Designing a Minibinder Against Klebsiella AlkB

The edge of a beta sheet poses two chemical problems for a binder. Its backbone offers hydrogen bonds only to a well-aligned partner, and the side chains around it mix greasy surfaces that favor burial with charges that resist it. The site considered here, on the alpha-ketoglutarate-dependent dioxygenase AlkB from Klebsiella, presented two strands for such pairing.

Target sequence: PLFRELAADAAAASGFARFTPDACLINRYQPGTKLSLHQDKDEQNLRAPIVSVSLGLPAIFQFGGLRRNDPLQRVLLEHGDVVVWGGESRLFYHGIQPLKEGIHPATGGCRYNLTFRLAGNKE

Starting binder, 66 residues: MPPIELPLRLRRPIGPGDDPANAALVVFRVPLDERQDRALLDELREMAAQGERPGDDQAVFVRLNQ

In silico complex, binder last:
Amino acid sequence: PLFRELAADAAAASGFARFTPDACLINRYQPGTKLSLHQDKDEQNLRAPIVSVSLGLPAIFQFGGLRRNDPLQRVLLEHGDVVVWGGESRLFYHGIQPLKEGIHPATGGCRYNLTFRLAGNKE
Amino acid sequence: MPPIELPLRLRRPIGPGDDPANAALVVFRVPLDERQDRALLDELREMAAQGERPGDDQAVFVRLNQ
């Protein structure tokens, strides 16, 4: 399928060959929705990267470091942006600032984010 | 649908000795047209229908089959 191929290609272009995600978290953002700073650390294999695909309204992505109070870089993610982090940055804190109102031709008044990972765990 | 190109938009290194394999964050900007938008959103909808809600109506967790 399209998303898995996109995630694998983006990971490979970022230095993570043969990324075969086994899980995806889909988040829908409406105006005012945010995602507080956190780490994606529940996965079994932390050598695998995270690949994030953004569709729809723009959002300010915060990307910090290993400590919650490390300085943040802010990147405006827009429709069609694909983000990859991994290796030494795999456990960096990150989040999304509250979404501003808007209309996107493809998604209307919202943003979708698909975050692909290799979770590895059965439950 | 034609192959999706991955033009590099942004690369943030971790430190000195900038190695692409060690970049802290890499961002690509895929130039999606209307047809590609529709295809991706259709797939998103199919994925979401098969997923689980981890306690939030705004989030769906999807296990991927190979």

Every structure and binding outcome described here was computed, and none was measured.

In the starting model, the binder's second strand paired with the target backbone at G80, V82 and V84, while its fourth strand and the following loop paired with target D22 through R28. The binder's first helix lay against target residues including F3, Y112 and L114. Each step made two substitutions in the working design, the best binder up to that point, and was judged against it.

In the first step, the binder was changed by D37->H and V60->Y. D37, in the helix, had hydrogen-bonded to target H79 and touched target A106, while V60, in the fourth strand, had paired with the backbone of target I26. What followed was weaker predicted binding. Both hydrogen bonds survived, but binder L32, L41 and V62 each lost a contact. The larger rings may have displaced their neighbors, though neither could be blamed alone.

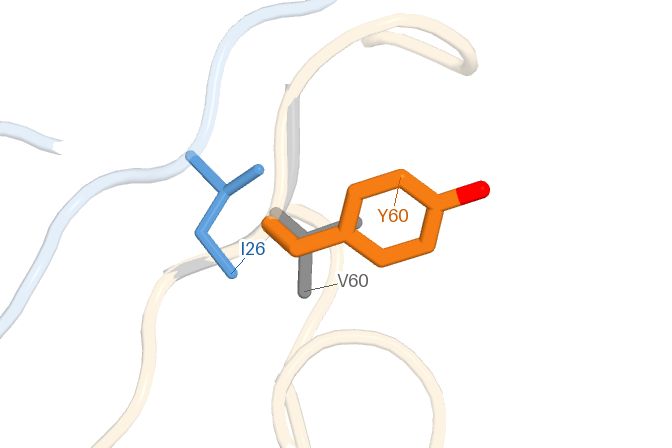
V60->Y beside target I26, with the old side chain in gray, the new one in orange and the target in blue. In every panel, a dashed line is a polar contact in that particular model; the text counts only contacts that most of the models share.

The second step combined V60->L with L64->F. V60 had bonded through its backbone, and L64, in the terminal loop, had nestled against target P21 through C24 and F116. For binding to the target, the pair was predicted to be neutral, and it was not kept. The backbone bonds remained, and F64 also reached target R4. Both positions apparently tolerated a somewhat larger hydrophobic residue.

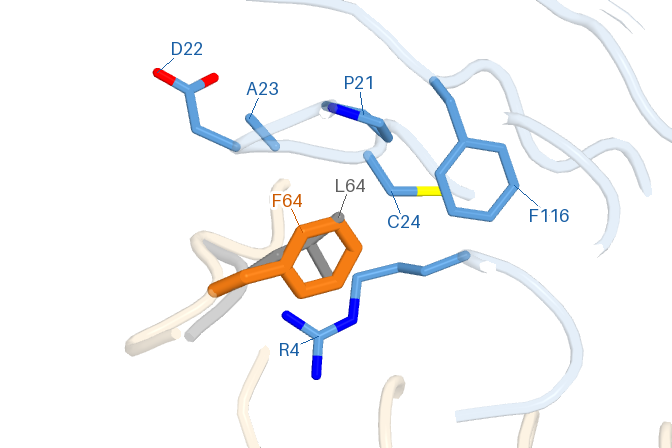
L64->F among target R4, P21, D22, A23, C24 and F116.

Next came R9->V and E43->M. R9, in the first strand, had formed a salt bridge with target D81 and a hydrogen bond to the backbone of target L76. E43, in the helix, had hydrogen-bonded to the backbone of target L2 and F3. Predicted affinity decreased relative to the working design. V9 made no lasting contact, and M43 rested against target P1, L2 and F3 without the hydrogen bonds. Lost polar interactions at either position could explain the decline.

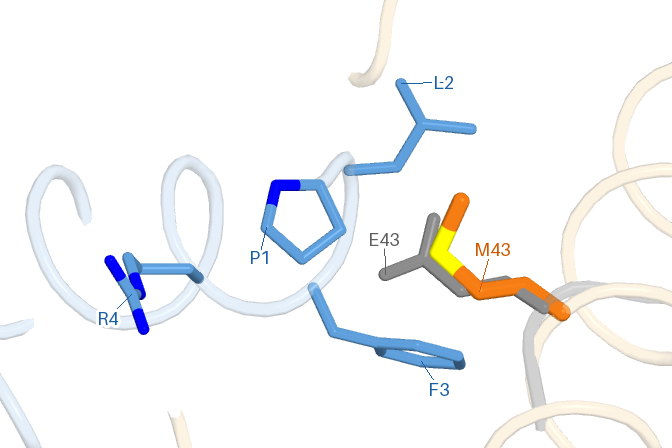
E43->M beside target P1, L2, F3 and R4.

The fourth step paired A23->L, at a loop position with no stable target contact, with E43->F, replacing the glutamate bonded to the target's first residues. The variant showed a large loss of predicted affinity. L23 found no partner, and F43 only touched target P1 and F3. A carboxylate can accept hydrogen bonds from the free backbone NH groups at the start of a helix, a role that a phenyl ring cannot fill and that probably mattered here.

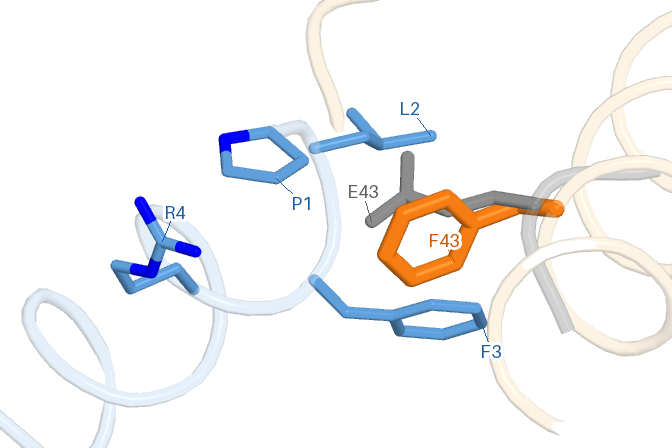
E43->F beside target P1, L2, F3 and R4.

The binder was then changed by L44->M and R63->L. L44, in the helix, had lain against target F3, Y112 and L114, whereas R63, in the fourth strand, had only grazed target D22, A23 and N121. There was no net effect on predicted binding. M44 kept the leucine's partners and added target I26, while L63 stayed peripheral. Flexible, nonpolar methionine seemed an adequate stand-in for leucine.

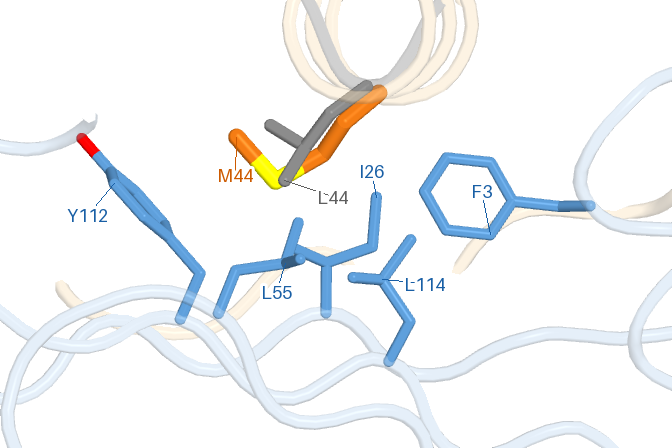
L44->M among target F3, I26, L55, Y112 and L114.

The sixth step made L10->Y and E43->Y. L10, in the first strand, had touched target V75, and E43 had held the backbone of target L2 and F3. For predicted binding, the pair was detrimental. Y10 hydrogen-bonded to target Q73, but Y43 only touched target F3, with which binder L44 lost contact. The new hydrogen bond apparently did not repay what was given up.

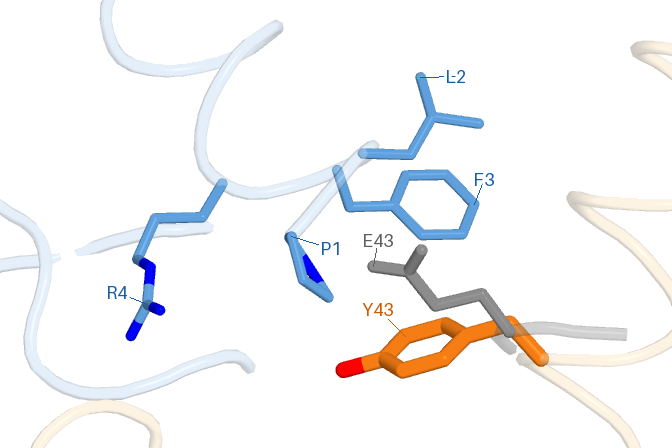
E43->Y beside target P1, L2, F3 and R4.

The seventh step again exchanged that hydrogen-bonding glutamate by E43->Y, now with I14->K in the first strand, where I14 had touched target E88. Predicted affinity fell far below that of the working design. The binder could not be placed reliably on the target, so no contacts could explain the result. Still, every variant lacking E43 had fared worse, which suggested that it mattered, although it was never changed alone.

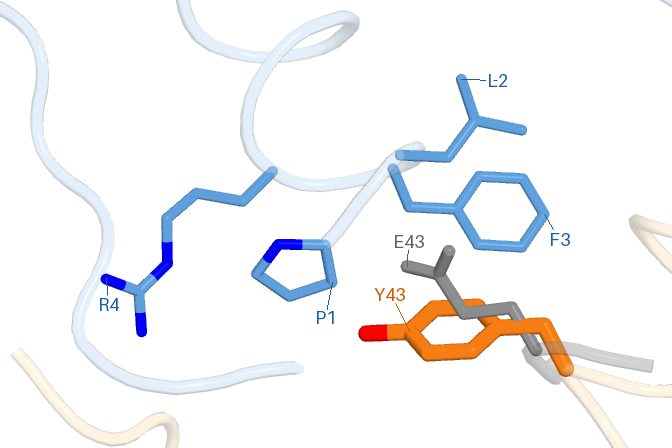
E43->Y, shown with target P1, L2, F3 and R4.

The eighth step made A24->E and R29->S in the second strand. A24 had made a backbone hydrogen bond to target S89, and R29 had formed salt bridges with target E78 and D81. The variant gained predicted affinity and became the working design. E24 kept the backbone bond and lay against target S89 and F92, while S29 hydrogen-bonded to target D81. The binder's opening loop also shifted, bringing I4 onto target L2 and L8 onto target L6 and D9. Added packing may have outweighed the lost salt bridges, which are often worth little when exposed to water, but neither substitution could be credited separately.

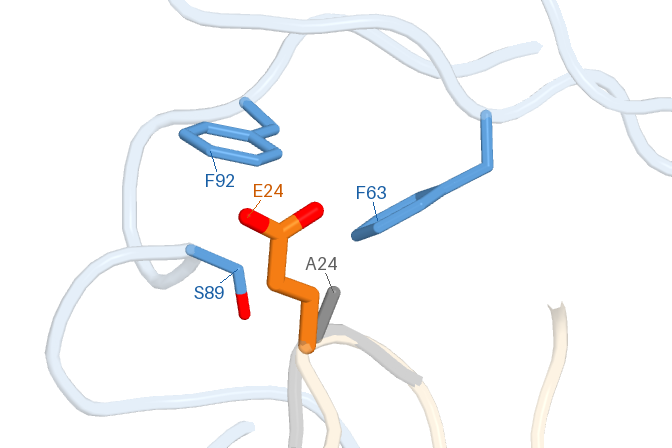
A24->E near target F63, S89 and F92.

This binder was changed by Q58->M and A59->G in the fourth strand. Q58 had hydrogen-bonded with target R28, including backbone to backbone, and A59 had brushed target L25 through N27. Predicted binding was essentially unchanged, and the pair was set aside. M58 lost the bonds to target R28, while G59 gained a backbone hydrogen bond to target N27, perhaps an even trade.

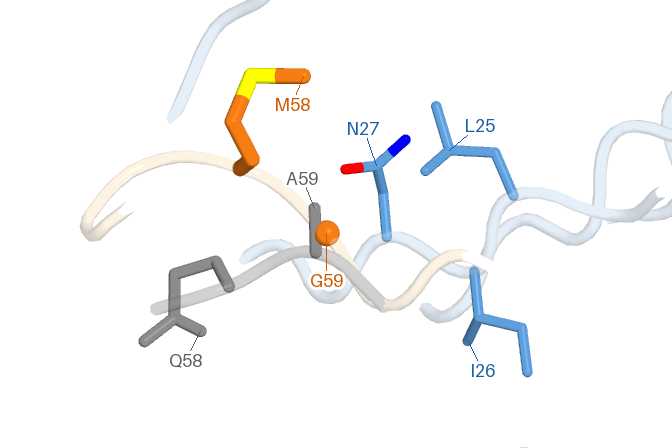
Q58->M and A59->G near target L25, I26 and N27, with the old binder laid onto the new pose.

The tenth step introduced E24->W and P54->V. E24 had rested on target S89 and F92, and P54, in the third strand, had made no stable target contact. For binding to the target, the pair was predicted to be beneficial, and both were carried forward with S29. W24 kept the same partners and backbone bond. V54 only skimmed target L25, but binder A59 now settled against that residue, and binder L40 reached target L55. An indole may cover target F92 better than a carboxylate does, and removing proline may have regularized the strand; either could have helped.

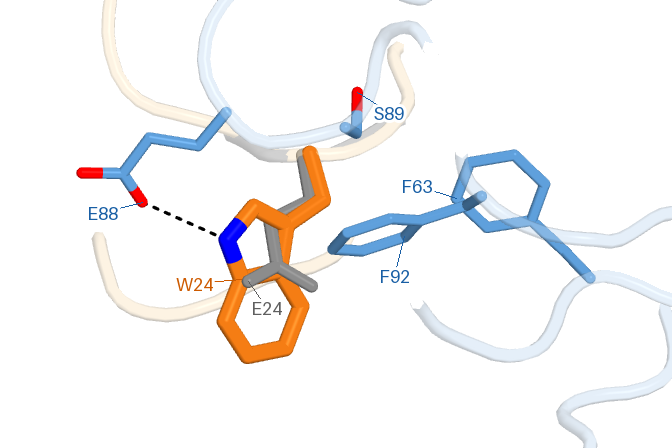
E24->W near target F63, E88, S89 and F92.

The eleventh step tried A21->R and V60->L. A21, in a loop, had grazed target S14, and V60 had paired with target I26. Predicted affinity about matched that of the working design, which was retained. R21 found no stable partner and L60 preserved the backbone pairing, again suggesting that leucine could serve there as well as valine.

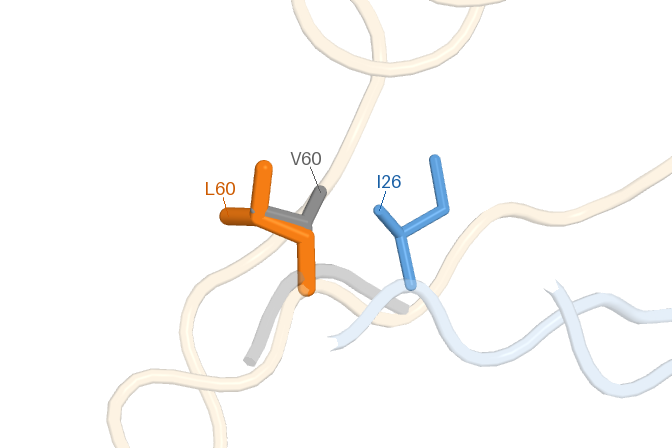
V60->L beside target I26.

The twelfth step made A48->E and V60->E. A48, in the helix, had lightly touched target I26, the backbone partner of V60. The result was a loss of predicted affinity. E48 pressed against target I26, but E60 no longer paired with it, and binder L40, L41 and A59 lost contacts. Two carboxylates near a hydrophobic side chain were probably costly to strip of water, and glutamate favors strands less than valine does.

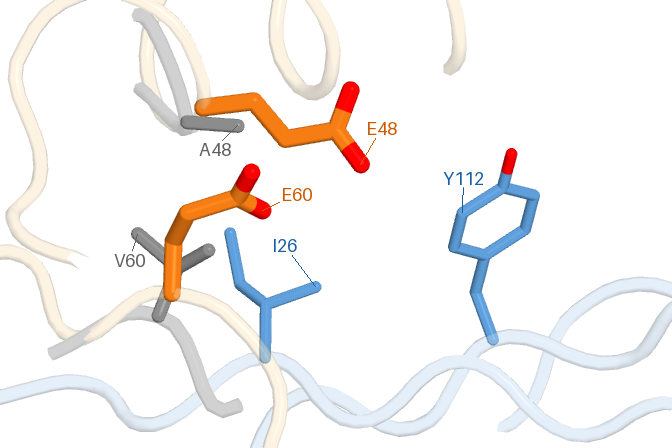
V60->E and A48->E near target I26 and Y112.

The binder was next changed by L6->A and V30->L. Its L6, in the opening loop, had touched target L2 and L6, and its V30, in the second strand, had paired with target G80. Predicted binding was impaired. L30 kept the backbone bond and reached target L6, but A6 made no lasting contact, and binder L32 left target G80. Alanine was probably too short to cover the target's leucines, although crowding by L30 was also possible.

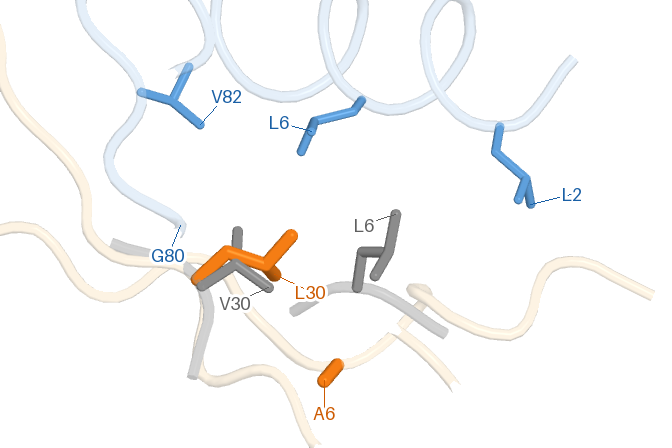
V30->L and L6->A near target L2, L6, G80 and V82.

The fourteenth step combined L41->E with L64->H. L41, in the helix, had lain on target A106 and T107, and L64 on target P21, D22, A23 and F116. For predicted binding, this was strongly detrimental. E41 merely grazed target A106. H64 kept its backbone bond and reached target R4, but lost target P21 and F116. Since phenylalanine had been tolerated at position 64, added polarity at one or both sites was a likelier cause than ring shape.

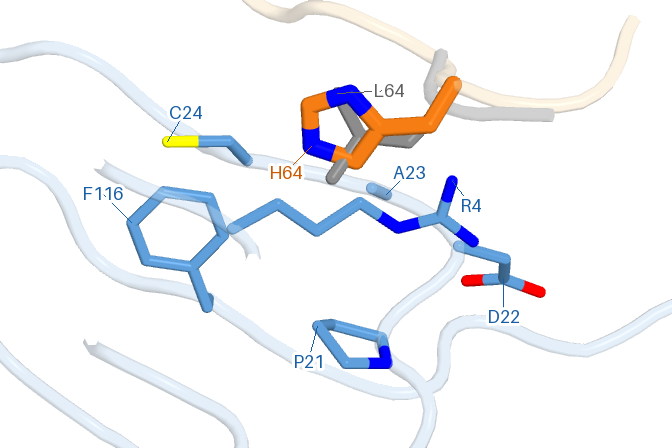
L64->H among target R4, P21, D22, A23, C24 and F116.

Then came L32->N and M47->E. L32, in a loop, had touched target H79 and G80, while M47, in the helix, had fitted against target C24, L114 and F116. Predicted affinity decreased sharply relative to the working design. N32 scarcely reached the old partners, and E47 left the hydrophobic cluster, only brushing target R4 and I26. That cluster probably could not accommodate a charge, though losing the leucine may have added to the cost.

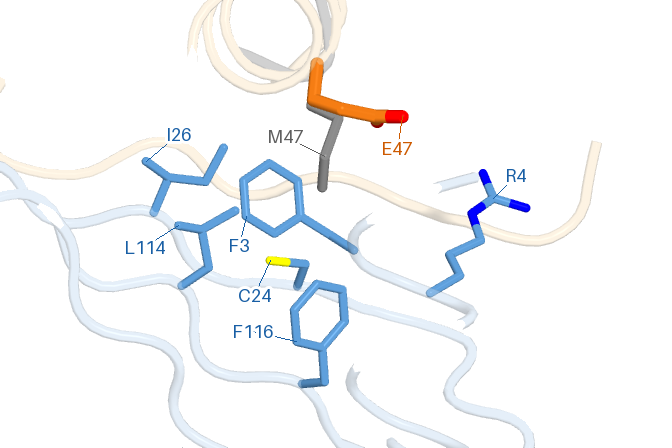
M47->E near target F3, R4, C24, I26, L114 and F116.

The sixteenth step made I4->L and R63->Y. I4, in the opening loop, had touched target L2, and R63 had skimmed target D22 and A23. The variant lost predicted affinity. L4 still touched target L2, although binder L6 no longer did, and Y63 remained peripheral. These small differences did not clearly explain the outcome.

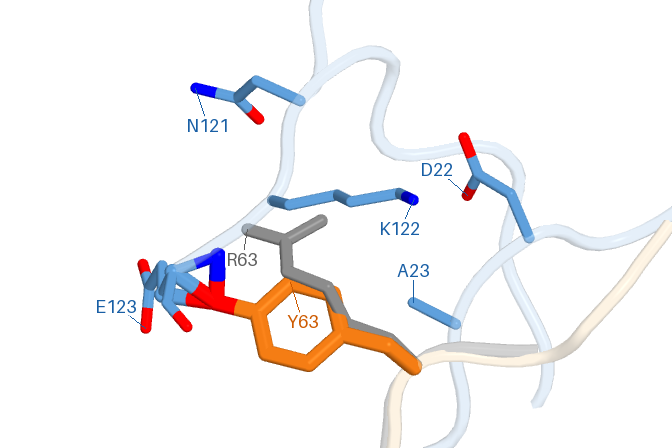
R63->Y near target D22, A23, N121, K122 and E123.

In the seventeenth step, the binder was changed by L6->A and L44->Y. Its L6 had covered target L2 and L6, and its L44 target F3, Y112 and L114. Weaker predicted binding followed. Y44 kept those partners and added target I26, but A6 again lost touch, and binder L8, L40 and L41 each lost a contact. The repeated decline with L6->A pointed toward the missing leucine without clearing the bulky tyrosine.

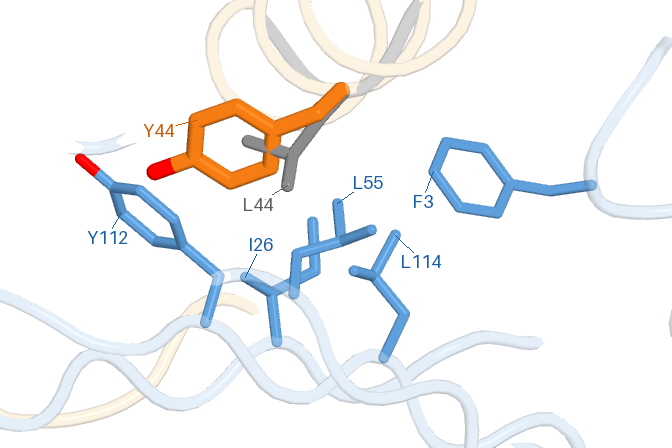
L44->Y among target F3, I26, L55, Y112 and L114.

The eighteenth step tried I14->L and V54->A. In the working design, I14 had only grazed target Q73 and V75, and V54 target L25. For binding to the target, the pair was predicted to be detrimental. L14 made no stable contact, A54 stayed marginal, and the opening loop rearranged. Direct contacts explained little, but both substitutions removed beta-branched residues, which may have steadied the binder's strands.

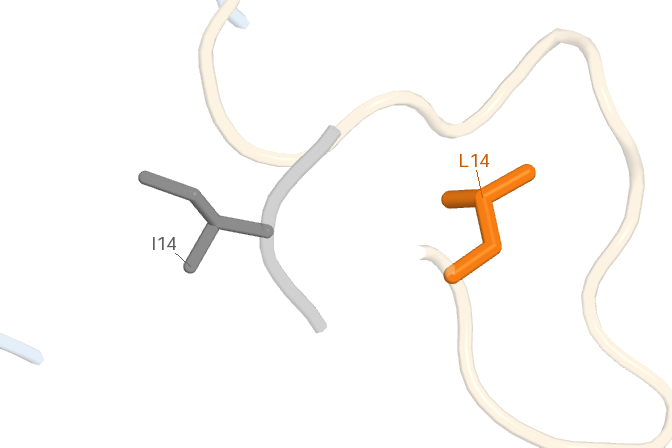
I14->L, with the old binder laid onto the new pose and no target residue close enough to be drawn.

The nineteenth step made A21->V and S29->D. A21 had lightly touched target S14, and S29 had by now only slight contact with target G80 and D81. Predicted affinity stayed about level, and the variant was not adopted. V21 settled against target S14 and G15, while D29 sat against the like-charged target D81. Better packing may have offset the repulsion.

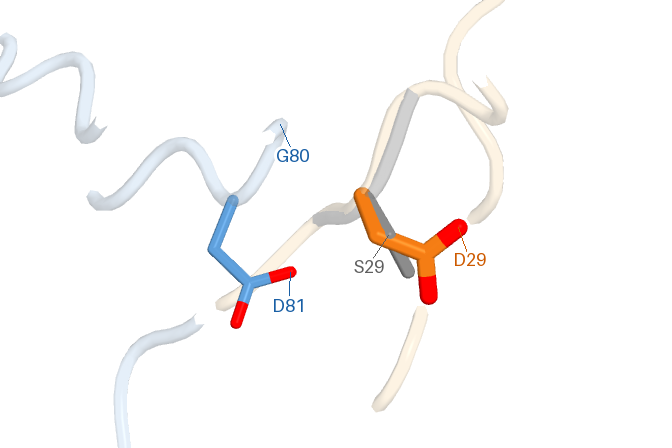
S29->D beside target G80 and D81.

The best design overall was the one reached in the tenth step. It differed from the start by A24->W, R29->S and P54->V, and it was predicted to bind better, through a confidently modelled interface.

Final binder: MPPIELPLRLRRPIGPGDDPANAWLVVFSVPLDERQDRALLDELREMAAQGERVGDDQAVFVRLNQ

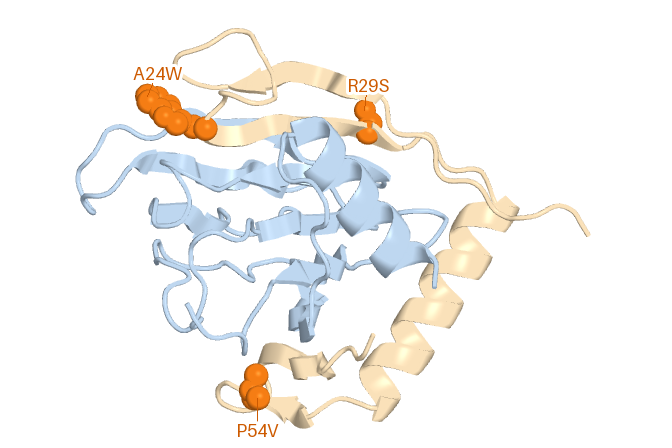
The whole final complex, with the target in pale blue, the binder in pale orange and the side chains that differ from the start as orange spheres.

Taken together, the predictions favored a binder that paired with both target strands, through the backbones of V26, F28 and V30 on one side and V60, V62 and L64 on the other. They favored hydrophobic side chains around those pairings: L25 against target F61, F63 and W85, F28 against target A10 and A13, I4, L6 and L8 along the target's first helix, and L40, L41, L44 and M47 on the binder's helix. Methionine at 44, leucine at 60 and phenylalanine at 64 were tolerated without predicted gain. The improved design also carried tryptophan at 24 against target F92, serine at 29 and valine at 54, each introduced as half of a pair.

Among polar contacts, the predictions most consistently favored glutamate at binder position 43, bonded to the backbone of target L2 and F3. The best design also placed D37 against target H79 and R11 against target D81. As far as paired substitutions could show, the changes to avoid were a nonpolar or aromatic residue at binder position 43, a shortened side chain at 6, and charged or polar replacements at 32, 41, 47, 60 and 64.